# Designing a Minibinder Against a Sugar Transporter ATPase Subunit

The target is the ABC-type sugar transport system ATPase subunit from Parageobacillus toebii, shown here as a sequence that may be a single domain of the protein. Subunits of this family hydrolyze ATP to power sugar import.

Target sequence: MTMADRMMVLHEEISQQIGVPLDVYNHPNNTFVASFIGFPPMNLVEAKVSENTLFLNYERAIRFSNSSLLLPEQVIVGVRPEHIHLVPSQDEYFIATVVNVEILGTETLVTFQLTKRTHWIARWNGQWNIQVGERIPLVIDEANIVFFDDHGFRLPYPISSHTMSGEGKR

The 72-residue minibinder covers a surface near the target's N-terminus. Its centre is a strand running from D5 to H11, in which the greasy side chains of M7, M8, V9 and L10 lie between the positive R6 and the acidic loop residues E12 and E13. The aromatic pair F32 and F36 extends the greasy area on one side, and I14, S15 and I18 extend it on another. Such a surface offers a binder three things: exposed strand backbone to pair with, hydrophobic side chains to cover, and charges to answer.

Starting binder: ESAEDLIPGKRLTRAELRELVARFLRETNATDPEVESKRSGDEILIAVIVRGGDGEPSYTADEVLAMIEAAQ

Folding the sequences together gives this model.
């Protein structure tokens, strides 16, 4: 994508979003825009919300630190690949199994299994020596999560800048 | 009043789309619009990407509309 002043995103003669490309990238109006803008596309997963915990397909729970968010019971969680980080220490994290690794010039794309049916991609600077089948500790940058309602439209709730931890306490 | 305020997710006729494109180009003073399409299954997304400039616009609304139609 070329750096530009404005962009207009259309689907079937419906204007989906108009804005500055960085804003469209960071704040897609819906999951359709989220899926098309950016490489790799935004990672998406359906979740149920209880208090400050996201329950993914009844298989995984991810706790986020900002309990003041007012979210509906069902959401779609969107996370850009660069906002998923490998944690080197005892911070809160979730464990995921690596299913693919691609080196693209100066970056590494790591595909991991989030749930049995959902794979997500992390994008990291550098060439990383990570093996398929490896279990790695990951954290999601809470400040950059985008929430969509169960119809795929972006929720207008503010997102605070806190680091999100996975799977809650053990 | 901007182009992003005019169309609340309604399916547009060709004439309405032309007017939206024309307004979009005027608001950005676009000099080098690009039309990109991306296909996933039967779904096609069109992105019209523009850069504002201090020169004259490179394309008319009719030309951009033709680019959109060709990309579908």
């Amino acid at each position: 994508m070329t750096m530009a002043d404005r962009m207009m995103v259309l689907h079937e003669e419906i204007s989906q979003q108009i804005g500055v490309p960085l804003d469209v990238y960071n704040h897609p109006n819906n999951t359709f825009v989220a899926s098309f803008i950016g490489f790799p596309p935004m990672n998406l997963v359906e979740a149920k919300v209880s208090e400050n915990t996201l329950f993914l397909n009844y298989e995984r729970a991810i706790r986020f630190s900002n309990s003041s968010l007012l979210l509906p019971e069902q959401v779609i969680v969107g996370v850009r690949p660069e906002h998923i980080h490998l944690v080197p220490s005892q911070d809160e994290y979730f464990i995921a199994t690596v299913v693919n690794v691609e080196i693209l010039g100066t970056e590494t794309l790591v595909t991991f299994q989030l749930t049995k049916r959902t794979h997500w991609i992390a994008r990291w600077n550098g060439q990383w020596n990570i093996q398929v089948g490896e279990r790695i500790p990951l954290v999601i940058d809470e400040a950059n999560i985008v929430f969509f309602d169960d119809h795929g439209f972006r929720l207008p709730y503010p997102i605070s800048s806190h680091t999100m931890s996975g799977e809650g306490k053990r | 009043e901007s182009a992003e305020d005019l169309i609340p997710g309604k399916r547009l006729t060709r004439a309405e789309l032309r007017e939206l494109v024309a307004r979009f180009l005027r608001e950005t003073n676009a000099t080098d619009p690009e039309v990109e399409s991306k296909r996933s299954g039967d779904e096609i997304l069109i992105a019209v990407i523009v850069r504002g400039g201090d020169g004259e616009p490179s394309y008319t609304a009719d030309e951009v509309l033709a680019m959109i139609e060709a990309a579908q």

In this starting design, strand 2 of the binder runs alongside the target strand, with the backbones of I46, V48 and V50 hydrogen-bonded to L10, M8 and R6. Helix 1 lays L17, L20 and F24 over L10, M8 and their neighbours, while the loop residue R11 faces E12 and E13. Structures and binding verdicts alike are computed, and no laboratory affinity measurement supports them. Each round below alters the template, meaning the best-ranked design so far.

Round 1. The replacements are G9R, in the binder's N-terminal loop, and V48S, in the middle of strand 2. With G9R and V48S together, binding is predicted to deteriorate versus the template, which stays as it was. In the template, G9 only grazes the target's I14 and S15, whereas V48 both covers M8 and pairs with its backbone. The variant's placement is too uncertain for its new contacts to be read. Serine is smaller and more polar than valine, so it probably suits greasy M8 less well, but the two replacements are not separated.

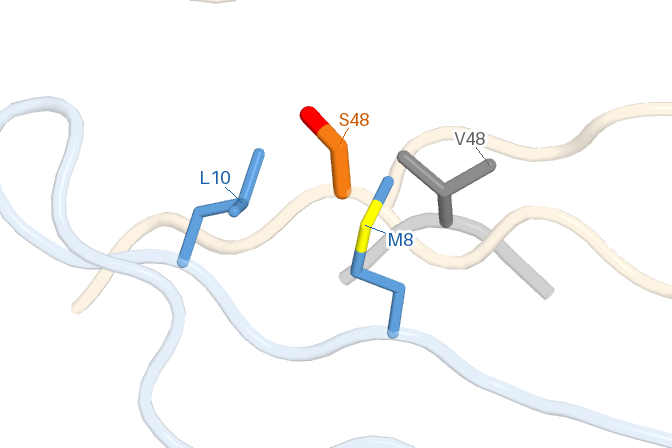
Close-up of V48S, with the variant laid onto the template's pose: the old side chain is gray, the new one orange, and target residues M8 and L10 are blue. In every panel, a dashed line is a polar contact in that particular model; the text goes by what most predictions agree on, which may be fewer bonds.

Round 2. R39A is a single replacement in strand 1, trading a long, positively charged side chain for a methyl group. Looking at R39A, the predicted binding verdict is unfavorable, and the template is kept. R39 has only a marginal contact with the target's F36, and the model does not place the alanine variant reliably. So slight a contact does not account for the result; the cause remains open.

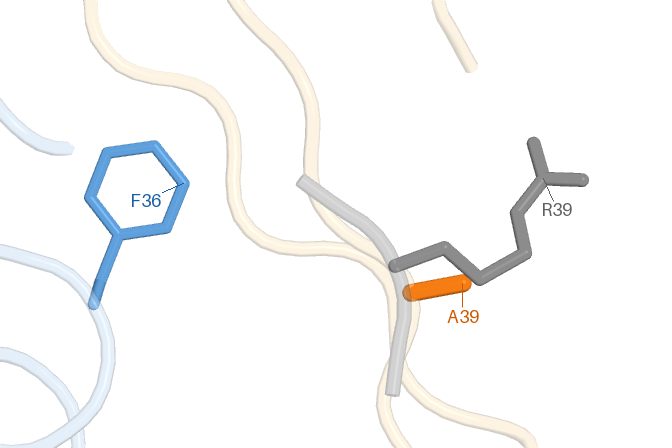
Close-up of R39A, with target residue F36 drawn.

Round 3. Two strand 2 replacements come together: I44V, which trims a side chain slightly, and I49F, which swaps an aliphatic side chain for a larger aromatic one. Due to I44V and I49F, the interaction is predicted to be reinforced, and the variant becomes the template. Position 44 skims L10 and H11 before and after. Position 49 changes more: I49 rests on M7 alone, while F49 covers both M7 and A4. The larger hydrophobic surface of phenylalanine is a likely contributor, though the pair was not split.

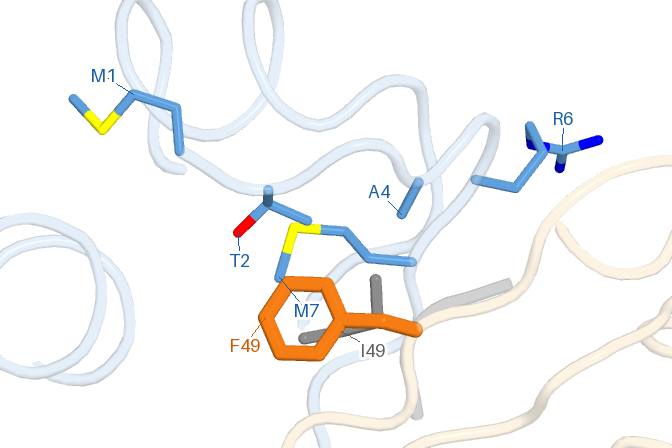
Close-up of I49F, with target residues M1, T2, A4, R6 and M7 drawn.

Round 4. V44P places a proline in strand 2, and G52S adds a small polar side chain near the strand's end. The grip of the V44P and G52S variant on the target is predicted neither to tighten nor to loosen, so the template is retained. P44 still only skims L10 and H11, now with E12 at the margin. S52 keeps the backbone hydrogen bond to D5 and adds side-chain contact with it. Elsewhere, the binder's E43 gives up its hydrogen bond to H11 and leans on E12 instead. Gains and losses may simply offset each other.

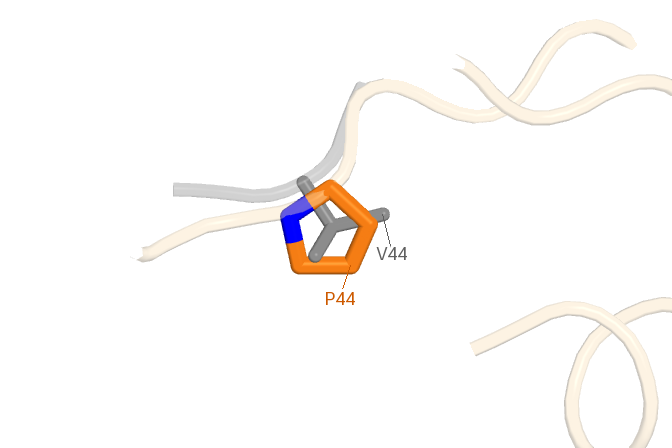
Close-up of V44P, with no target residue close enough to be drawn.

Round 5. R11M removes a positive charge from the N-terminal loop, and A47V enlarges a small side chain in strand 2. Binding is predicted to deteriorate versus the template with R11M and A47V, and neither is carried forward. R11 makes a salt bridge with E13, hydrogen-bonds to the backbone of E12 and covers I14; M11 merely grazes E12 and I14. V47 does gain contact with M7, but the binder's E27 also loses a salt bridge with R6. Uncharged methionine cannot answer the acidic pair, which probably matters here, although A47V may share the blame.

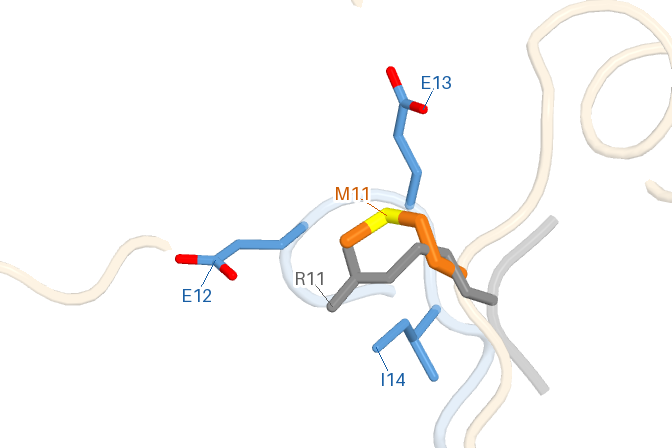
Close-up of R11M, with target residues E12, E13 and I14 drawn.

Round 6. S37A is a lone replacement in strand 1, exchanging a hydroxyl-bearing side chain for a plain methyl. Looking at S37A, the predicted verdict is favorable, and the variant becomes the template. Neither S37 nor A37 holds a lasting contact with the target. The one recorded gain is indirect: the binder's E43 now reaches F36. That is thin evidence, and the contacts leave most of the improvement unexplained.

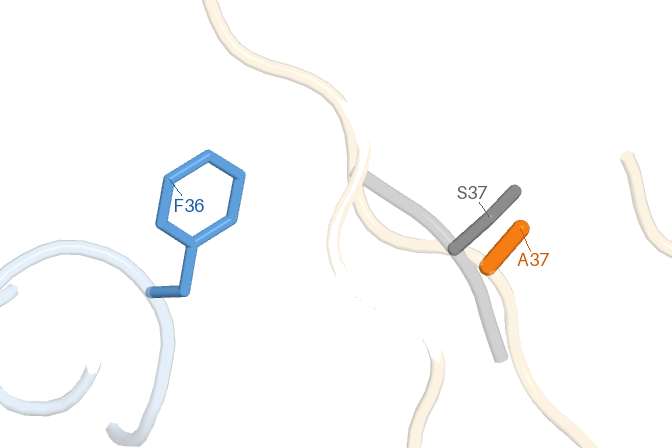
Close-up of S37A, with target residue F36 drawn.

Round 7. Both replacements fall in strand 1: P33A swaps proline for alanine, and S40K swaps a short polar side chain for a long, positively charged one. Due to P33A and S40K, the interaction is predicted to be reinforced, and both enter the template. Position 33 has no lasting target contact in either form, and position 40 covers F36 in both. The differences appear elsewhere: R11 adds a salt bridge with E12 and I46 now covers L10, while V21 lets go of M8. The extra charge pairing may help, but neither replacement can be credited alone.

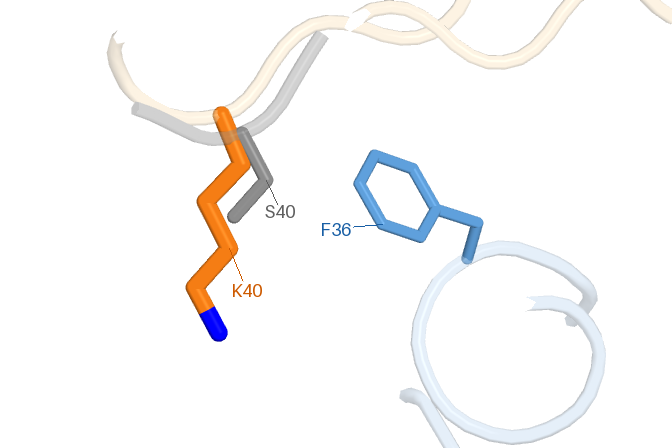
Close-up of S40K, with target residue F36 drawn.

Round 8. At the binder's N-terminus, E1D shortens an acidic side chain and E4R reverses a charge. The grip of the E1D and E4R variant is predicted neither to tighten nor to loosen, and the template stands. E1 forms a salt bridge with R6 that D1 does not make, and E4's marginal touch on I18 disappears. In exchange, I7 meets Q16 and P8 meets F153. These new contacts may compensate for the lost charge pair.

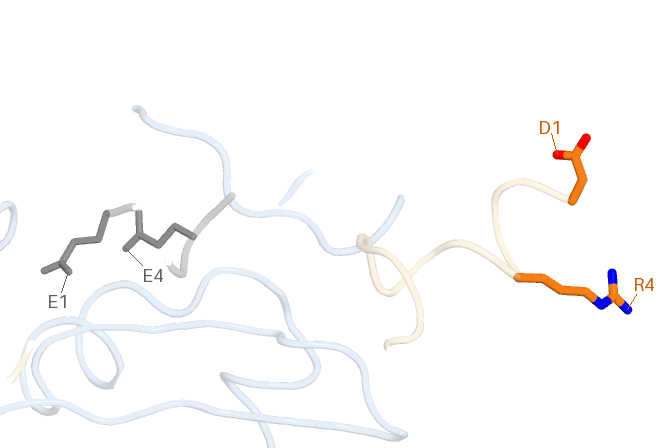
Close-up of E4R and E1D, with the old binder laid onto the new pose and no target residue close enough to be drawn.

Round 9. G9K puts a long, positively charged side chain on the N-terminal loop, this time with no companion. Binding is predicted to hold steady versus the template, which is not replaced. G9 only grazes I14, and K9 finds no lasting contact. With so little at stake at this position, a neutral result is unsurprising.

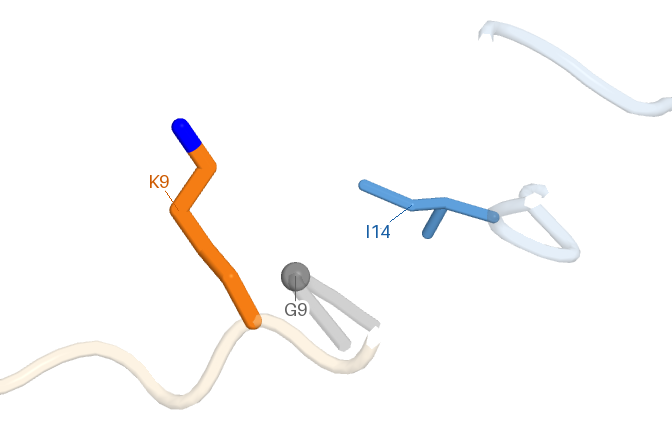
Close-up of G9K, with target residue I14 drawn.

Round 10. L12Y brings an aromatic ring with a hydroxyl to the loop, and I46V shortens a strand 2 side chain. Looking at L12Y and I46V, the predicted verdict is unfavorable, and the template remains. Y12 keeps the backbone pairing with E13, and V46 keeps its own with L10 but loses side-chain cover of that residue. L17 also comes away from L10, and R51 drops its hydrogen bond to the backbone of M3. New contacts from E4, L6 and K38 do not rescue the ranking. Valine's smaller size plausibly explains the thinner cover of L10; the part played by L12Y is unknown.

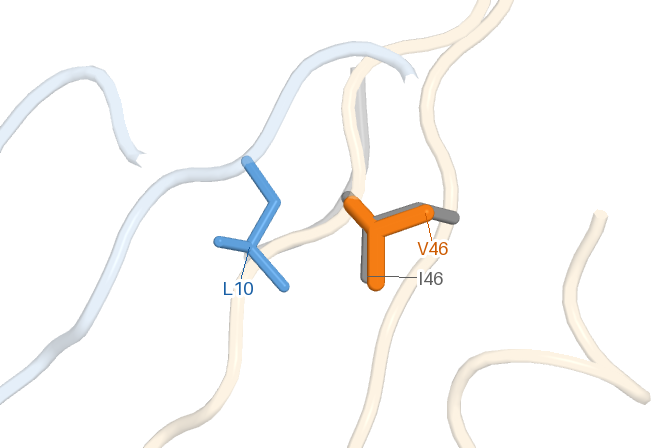
Close-up of I46V, with target residue L10 drawn.

Round 11. I46L reshapes one strand 2 side chain, and V48D puts a negative charge at another. Due to I46L and V48D, the interaction is predicted to be severely undermined, and the template is unchanged. I46 and V48 cover L10 and M8 while their backbones pair with the same residues. The model gives no dependable placement for the variant. A charged aspartate is poorly suited to greasy M8 and is a reasonable suspect, though I46L came with it.

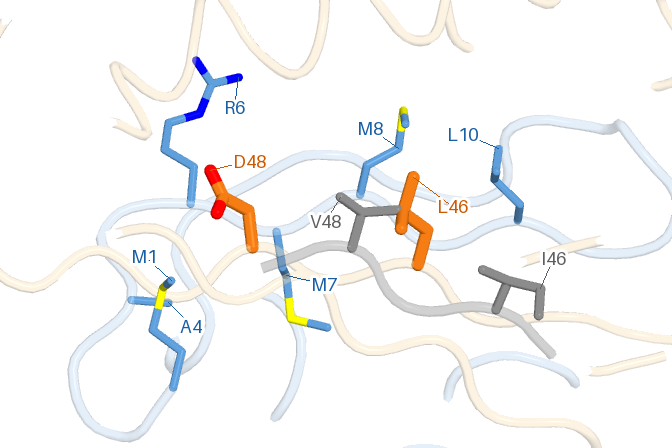
Close-up of I46L and V48D, with the variant laid onto the template's pose and target residues M1, A4, R6, M7, M8 and L10 drawn.

Round 12. L12F sets a bulky aromatic in the loop, and A33L enlarges a strand 1 side chain. The grip of the L12F and A33L variant on the target is predicted to loosen, and the template holds. F12 retains the backbone pairing with E13 and gains contact with S15; L33, like A33, has no lasting contact. Meanwhile I46 loses its cover of L10, and R51 its hydrogen bond to the backbone of M3. The added bulk may disturb these distant contacts, but which replacement is responsible is unclear.

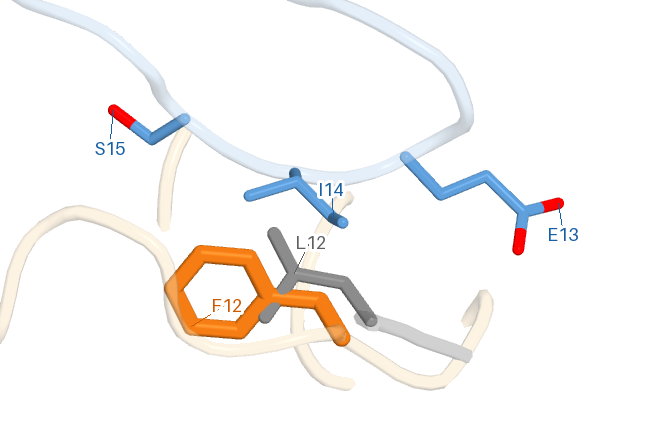
Close-up of L12F, with target residues E13, I14 and S15 drawn.

Round 13. Helix 1 takes both replacements: L17W adds a large aromatic, and F24L removes one. With L17W and F24L, binding is predicted to deteriorate versus the template, which is kept. W17 spreads from L10 to M8, E13, I14 and S15, and hydrogen-bonds to the backbone of E13. F24, however, covers R6, M7, M8 and I18, whereas L24 keeps only R6. Smaller leucine probably covers too little here, and W17's many contacts do not make up the difference.

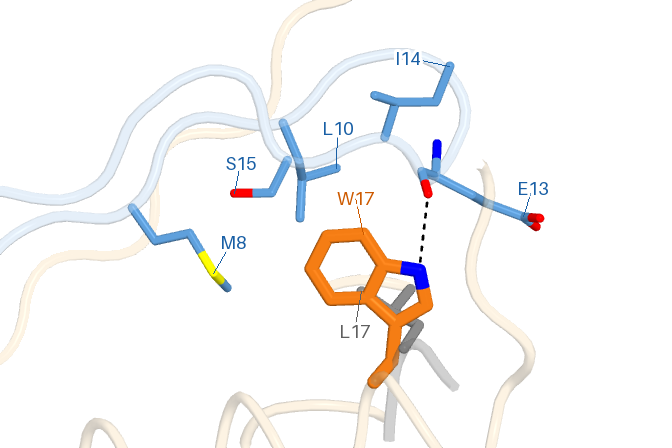
Close-up of L17W, with target residues M8, L10, E13, I14 and S15 drawn.

Round 14. L12N, made alone, turns a greasy loop side chain into a polar one. Looking at L12N, the predicted verdict is neutral, and the template is retained. N12 preserves the backbone pairing with E13 and adds a side-chain hydrogen bond to that residue's backbone, while R51 loses its hydrogen bond to the backbone of M3. One polar contact gained for one lost may explain the balance.

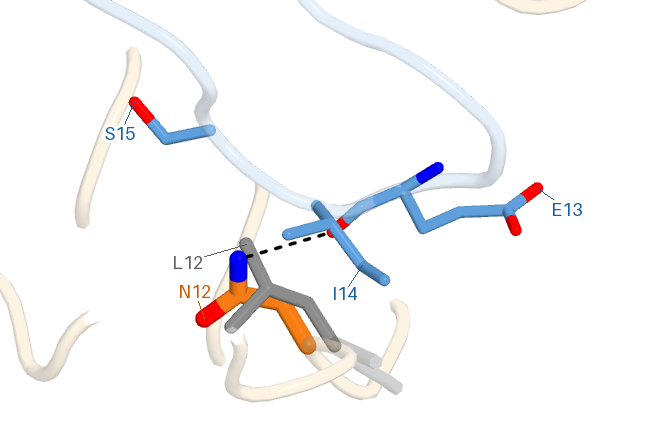
Close-up of L12N, with target residues E13, I14 and S15 drawn.

Round 15. Strand 2 receives L45N, polar for greasy, and R51M, uncharged for charged. Due to L45N and R51M, the interaction is predicted to be gravely undermined, and the template stays. L45 covers V9, F32, F36 and I37; N45 keeps only F36. M51 still touches M3 but lacks R51's hydrogen bond to its backbone. The whole pose shifts, and K40 and E43 lose contacts as well. Polar asparagine is probably a poor match for this greasy patch, though the two effects are not separated.

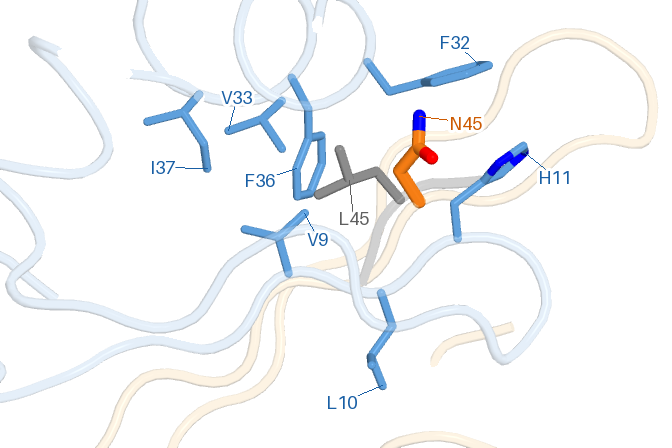
Close-up of L45N, with target residues V9, L10, H11, F32, V33, F36 and I37 drawn.

The overall best is therefore the template set in Round 7, which carries P33A, S37A, S40K, I44V and I49F and is predicted to bind far better than the starting design.

Final binder: ESAEDLIPGKRLTRAELRELVARFLRETNATDAEVEAKRKGDEVLIAVFVRGGDGEPSYTADEVLAMIEAAQ

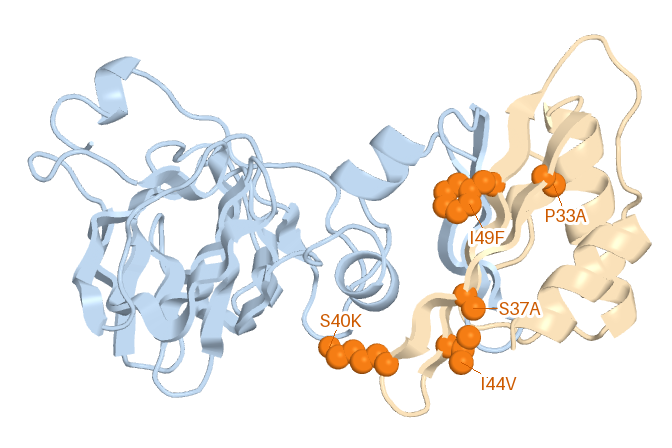
The whole final complex, with the target in pale blue, the binder in pale orange, and the side chains that differ from the start as orange spheres.

What this target wants, as far as the predictions show, is a binder strand paired with its D5 to H11 strand and greasy side chains on either side. The predictions favor hydrophobic residues at 45, 46 and 48, facing the F32 and F36 patch, L10 and M8 respectively; polar or charged substitutes at 45 and 48 always appear in losing pairs. They favor a large aromatic at 49, over A4 and M7, and F24 on helix 1, again from paired replacements. An arginine at 11 suits acidic E12 and E13, and R51 suits the backbone of M3, with the same reservation. Position 12 tolerates asparagine, while tyrosine and phenylalanine there appear only in weaker pairs. G9 can become lysine at no predicted cost. Two single replacements teach caution: R39 is worth keeping and alanine at 37 is favored, yet contacts explain neither. Above all, the predictions advise against placing polar or charged side chains over the greasy strand, and against counting new contacts without checking what is lost elsewhere.